# A nanobody against a Cystobacterineae serine/threonine protein kinase

Let's begin with the surface the binder covers. Our target, a serine/threonine protein kinase from Cystobacterineae, or possibly one domain of it, presents strands bearing leucine, valine and tyrosine. The accompanying loops supply several acidic residues, a phenylalanine, another leucine and a lysine.

Here is the target: MRIIKRSLLCLCGALLLTTSFGCPATGAGRVALRPDGTPGPEECPEEALKAMRYLRLSVGDSALATLDVNQTDTSPITLYDGPVESMLDEDLGPLESPTRLYGRVWTGGSQVVIRYYAAHPPGGDKVPICAVARLAKGQLKKLPGSKPGMAILEFSVAGVYTVNEFR

And here is the starting nanobody: EVQLVESGGGQVETGGSLRLSCQASGSTDSIQMMAWFRQRPGKEREFVATITFANNRTTYGSSVKGRFTISRDNAKSTVYLQMNSLKPEDTAVYYCYAMSIDSRSWGQGTQVTVSS

Every structure and outcome here is a computed prediction, untested by experiment. Numbering runs sequentially along each chain, without an antibody scheme, and residues are the binder's unless I call them the target's. Each variant is built on the best design so far, the reference, and compared with it.

## CDR3 and the loops facing target D89 and E90

It seems that R104Q, in CDR3 of the starting design, favors predicted binding. The arginine rests against target A136, whereas the glutamine lies against target L135 and hydrogen-bonds to its backbone. A neutral amide may suit this lysine-bearing loop better than a positive charge does. This variant becomes the reference.

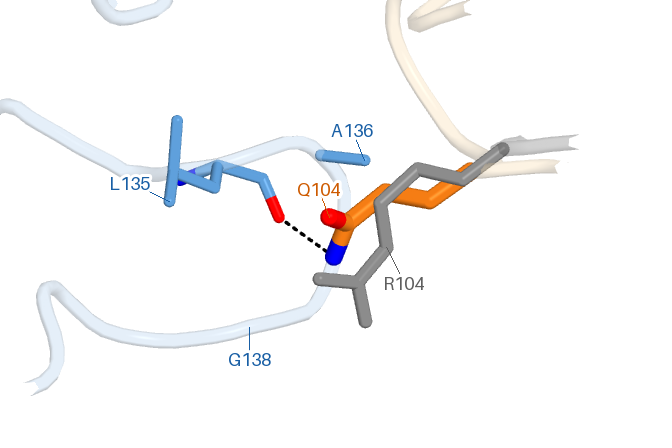
R104Q beside target L135 and A136, with the old side chain gray, the new one orange and target residues blue. Dashes in these pictures mark polar contacts in a single prediction; the text follows the consensus of the predictions, so the two can differ.

Next come A54L in CDR2 and S103R in CDR3, which together weaken predicted affinity. Leucine touches target E90, as alanine does, and position 103 still only grazes target A136. Neither larger side chain finds a new partner, and we can't tell which is responsible.

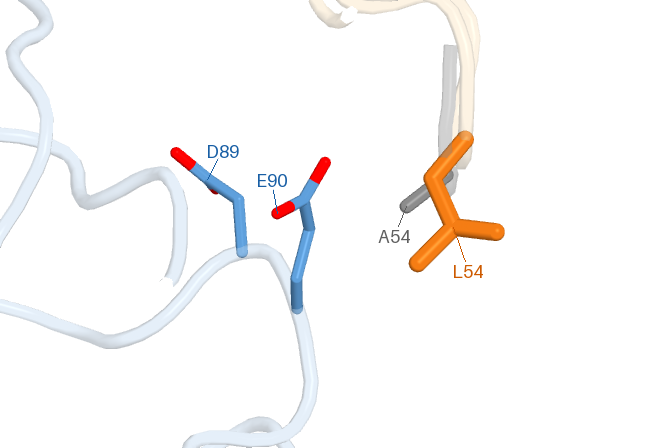
A54L with target D89 and E90.

The I101L variant, in CDR3, is one to drop: it is predicted to bind worse. The backbone hydrogen bond to target Y161 survives, but the side chain leaves that tyrosine for target S62, and Q104 loses its bond to target L135. Those shifts may matter in this particular background.

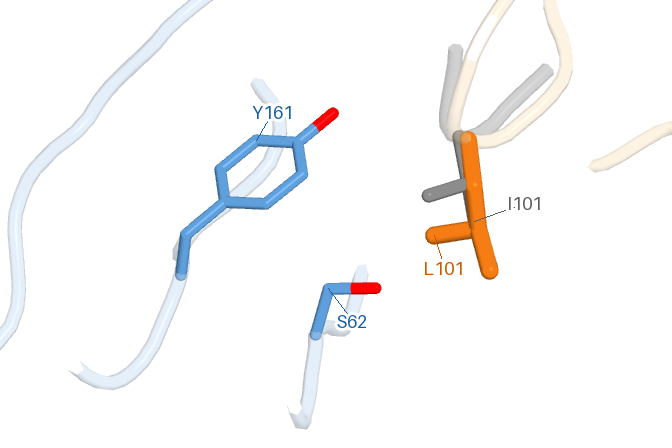
I101L with target S62 and Y161.

Swapped into the reference, Q32S in CDR1 impairs modelled binding. Serine, like glutamine, touches target L64 and hydrogen-bonds to target E90, so the local contacts don't explain it. Farther off, framework Y60 loses its backbone bonds to target D73 and S75.

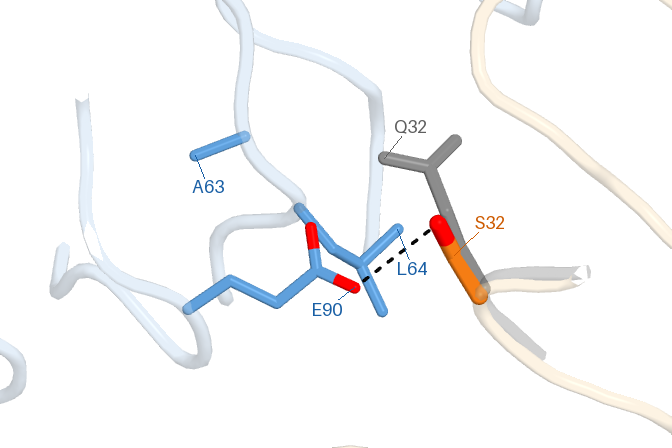
Q32S near target L64 and E90.

The combination of A54F, D102W and S103N seems to hurt predicted binding badly. Phenylalanine lies against target D89 and E90, while neighboring N55 loses its hydrogen bond to target D89 and M33 leaves target L64. The edited CDR3 residues remain marginal. A bulky nonpolar ring may disturb the acidic loop, though that edit isn't isolated.

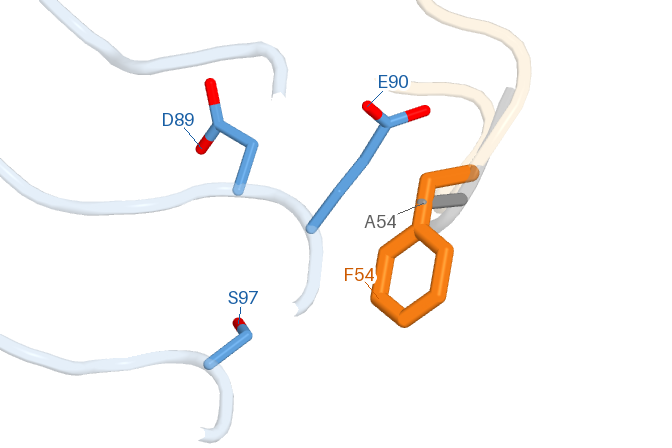
A54F near target D89, E90 and S97.

It seems that T52I, placed in the reference's CDR2, is inconsequential for predicted binding. Threonine touches target L64, while isoleucine touches target D89 and V157 instead, perhaps an even trade. The reference stays as it is.

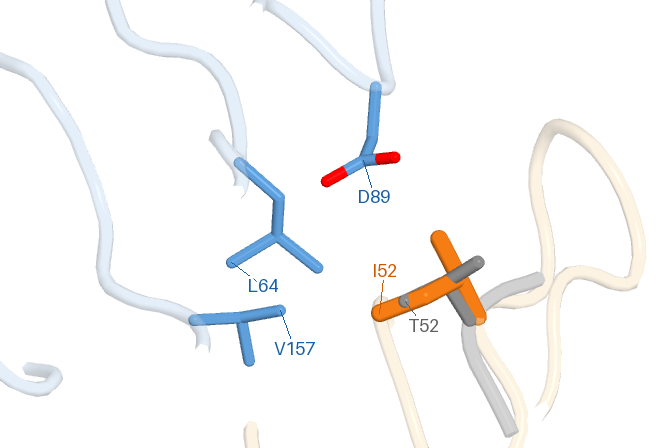
T52I among target L64, D89 and V157.

Now take A54I with Y97K: predicted affinity falls sharply. In the reference, A54 meets target E90 and Y97, at the base of CDR3, sits against target F155. The variant can't be placed reliably, so we have no new contacts to read. Putting a charge where aromatic rings meet is a plausible cause, but A54I may contribute.

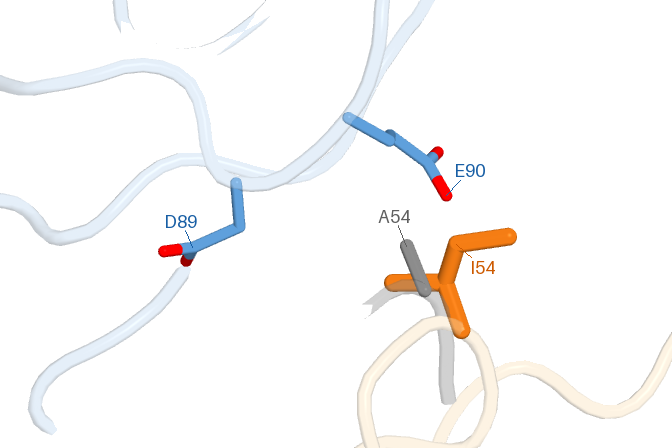
A54I with target D89 and E90.

## The strands at target S62 and Y161, and the K137 loop

The variant combining Q32S, S100T and I101L is a keeper, predicted to bind better. S32 retains the contacts with target L64 and E90, and T100, like serine, only brushes target A136. L101 trades side-chain contact with target Y161 for target S62 and A63, keeping its backbone bond, and D102 gains a salt bridge to target K137.

Remember that Q32S and I101L each hurt alone. The branched threonine may reshape CDR3, but it is never tried by itself, so the credit belongs to the combination. All three edits enter the reference.

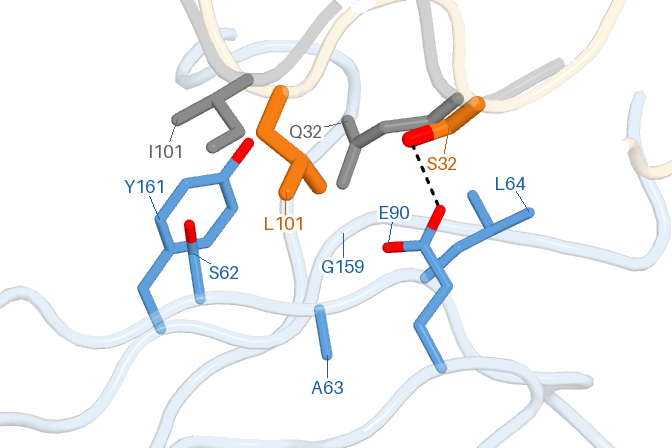
I101L and Q32S with target S62, A63, L64, E90 and Y161.

Swapped into this reference, T59V, L101Y and D102F greatly impair computed binding. In CDR2, valine keeps target T74 but loses target D73. Y101 gives up target A63 and hydrogen-bonds to target E90, while S32 loses its own bond there. F102 cannot form the salt bridge to target K137. Competition for the glutamate is one possible explanation among these simultaneous changes.

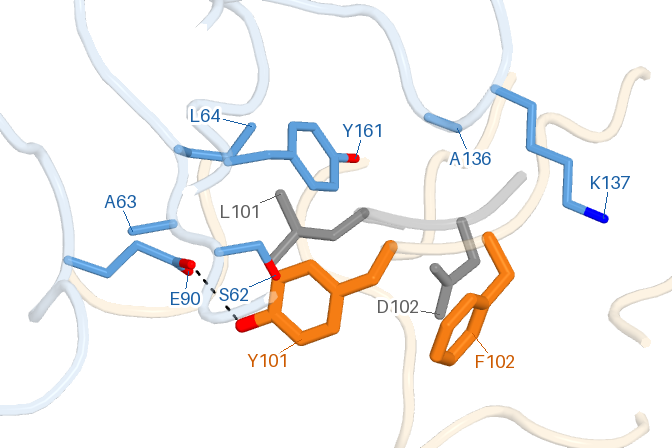
L101Y and D102F with target S62, E90, K137 and Y161.

The S103L edit seems to do nothing for predicted binding. Either side chain only skims target A136. The salt bridge from D102 to target K137 disappears while Q104 regains its bond to target L135, which suggests these contacts can offset each other.

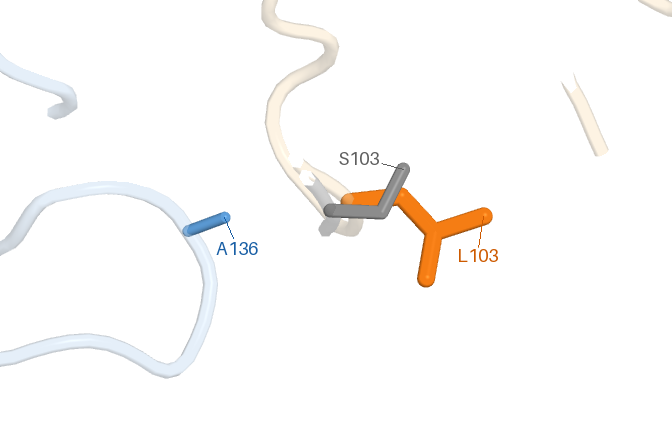
S103L beside target A136.

It seems that T58K, Y97K and L101F together are strongly unfavorable to predicted binding. In the reference, T58 in CDR2 hardly reaches target T72, Y97 meets target F155, and L101 lies on target S62 and A63. No dependable placement emerges for the variant. Both variants containing Y97K end this way, which casts suspicion on the lysine without isolating it.

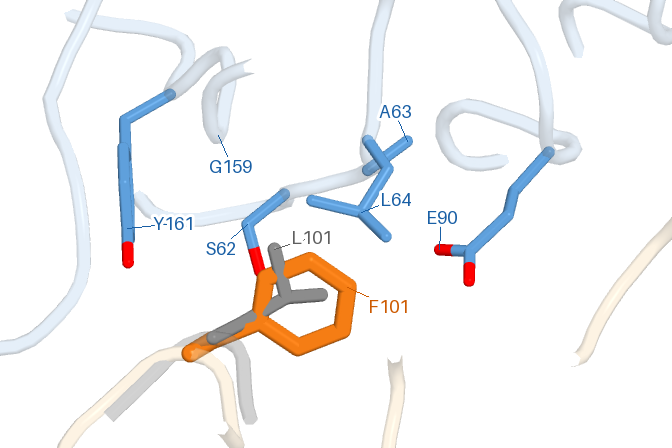
L101F near target S62, A63 and Y161.

## The acidic loops and the hydrophobic contacts

As for S32R with D102V, predicted affinity stays where it is. Arginine keeps target L64 and turns the hydrogen bond with target E90 into a salt bridge, while valine forfeits the bridge to target K137. The gain and loss may cancel, and neither edit is kept.

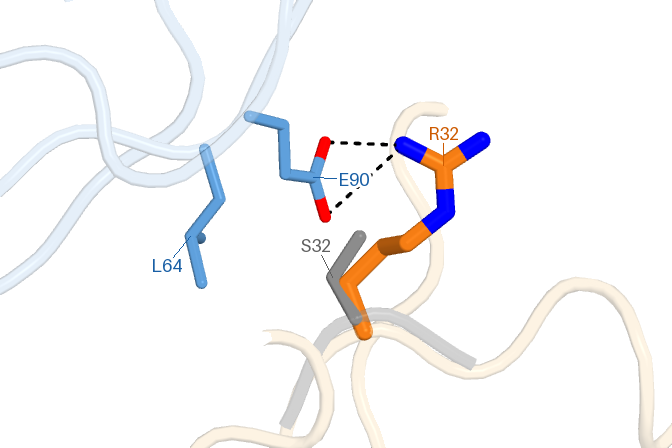
S32R with target L64 and E90.

The T59Y and S103T variant brings no predicted gain and no loss. Tyrosine keeps target D73 and T74, reaches target S156 and V157, and hydrogen-bonds to target T66. Position 103 stays peripheral, and D102 loses its salt bridge. A broader footprint need not mean a better design, and the reference stands.

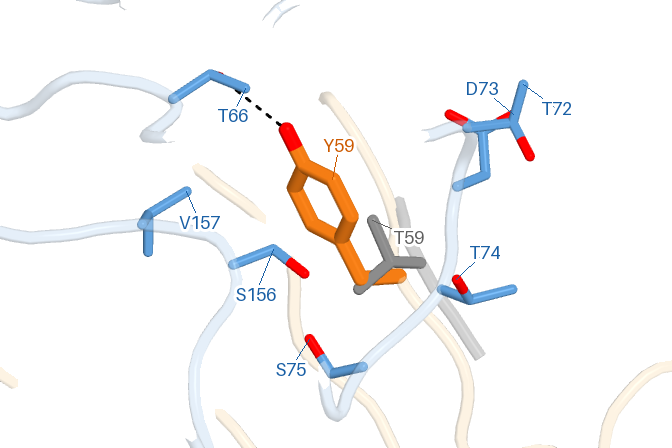
T59Y among target T66, D73, T74, S156 and V157.

Swapped into the reference, T52I and M99L boost predicted binding. Position 52 touches target L64 and D89 both before and after, and position 99, in CDR3, stays against target L135. With the partners unchanged, a snugger hydrophobic fit against those target leucines is only an inference. T52I alone is neutral in an earlier reference, so the gain could come from M99L, the pairing or the new background. Both edits are carried forward.

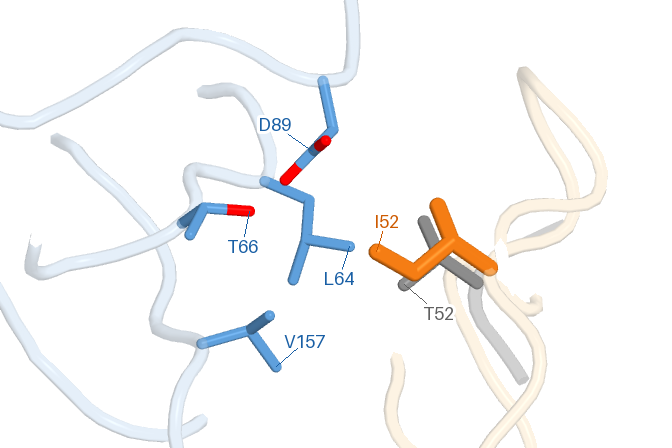
T52I with target L64, T66, D89 and V157.

The pairing of Y97M and L101I seems to hurt predicted binding a great deal. Methionine still touches target F155, but without an aromatic face. Isoleucine exchanges target A63 for side-chain contact with target Y161, and D102 loses its salt bridge. Since isoleucine serves well at 101 in an earlier reference, the missing ring is the likelier cause, though the edits aren't separated.

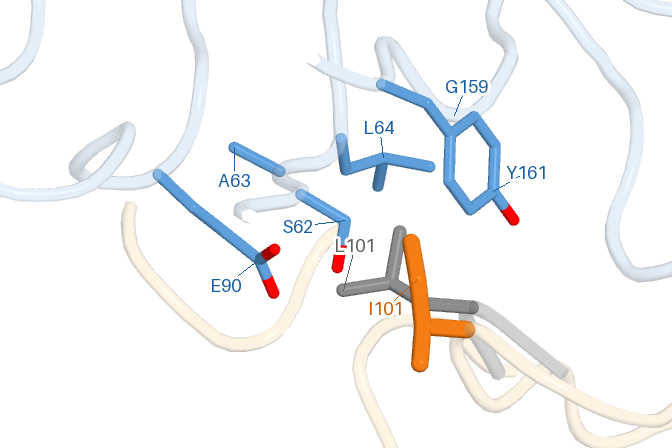
L101I near target S62, A63 and Y161.

## The whole interface

The best design carries Q32S, T52I, M99L, S100T, I101L and R104Q, and is predicted to bind far better than the start, with a confidently modelled interface.

Here is its sequence: EVQLVESGGGQVETGGSLRLSCQASGSTDSISMMAWFRQRPGKEREFVATIIFANNRTTYGSSVKGRFTISRDNAKSTVYLQMNSLKPEDTAVYYCYALTLDSQSWGQGTQVTVSS

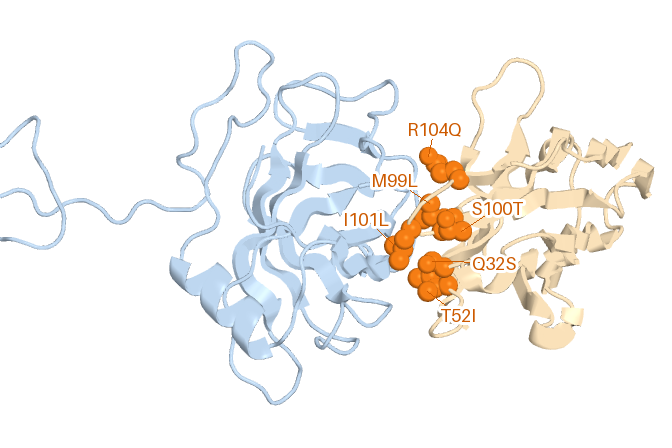
The final complex, with the target pale blue, the binder pale orange and side chains that differ from the start as orange spheres.

So what does this target want? The predictions favor a hydrophobic center: M33, F37 and an aromatic Y97 around target F155, L99 against target L135, and I52 against target L64. At 101 they favor an aliphatic side chain, with the backbone bonded to target Y161. Leucine there, like serine at 32, is favored in the combination that includes T100.

Around that center, they favor polar partners for the target's loops. S32 bonds to target E90, N55 and R57 engage target D89, and R45 pairs with target E154, although the last three binder residues are never varied. Glutamine is preferred to arginine at 104, beside target L135. The bridge from D102 to target K137 looks exchangeable, and position 103 contributes little.

The predictions disfavor variants that remove the ring at 97, put an aromatic at 101 or enlarge A54, though each warning rests on combined edits. They also favor judging edits in context, because edits that hurt separately can belong to a better design together.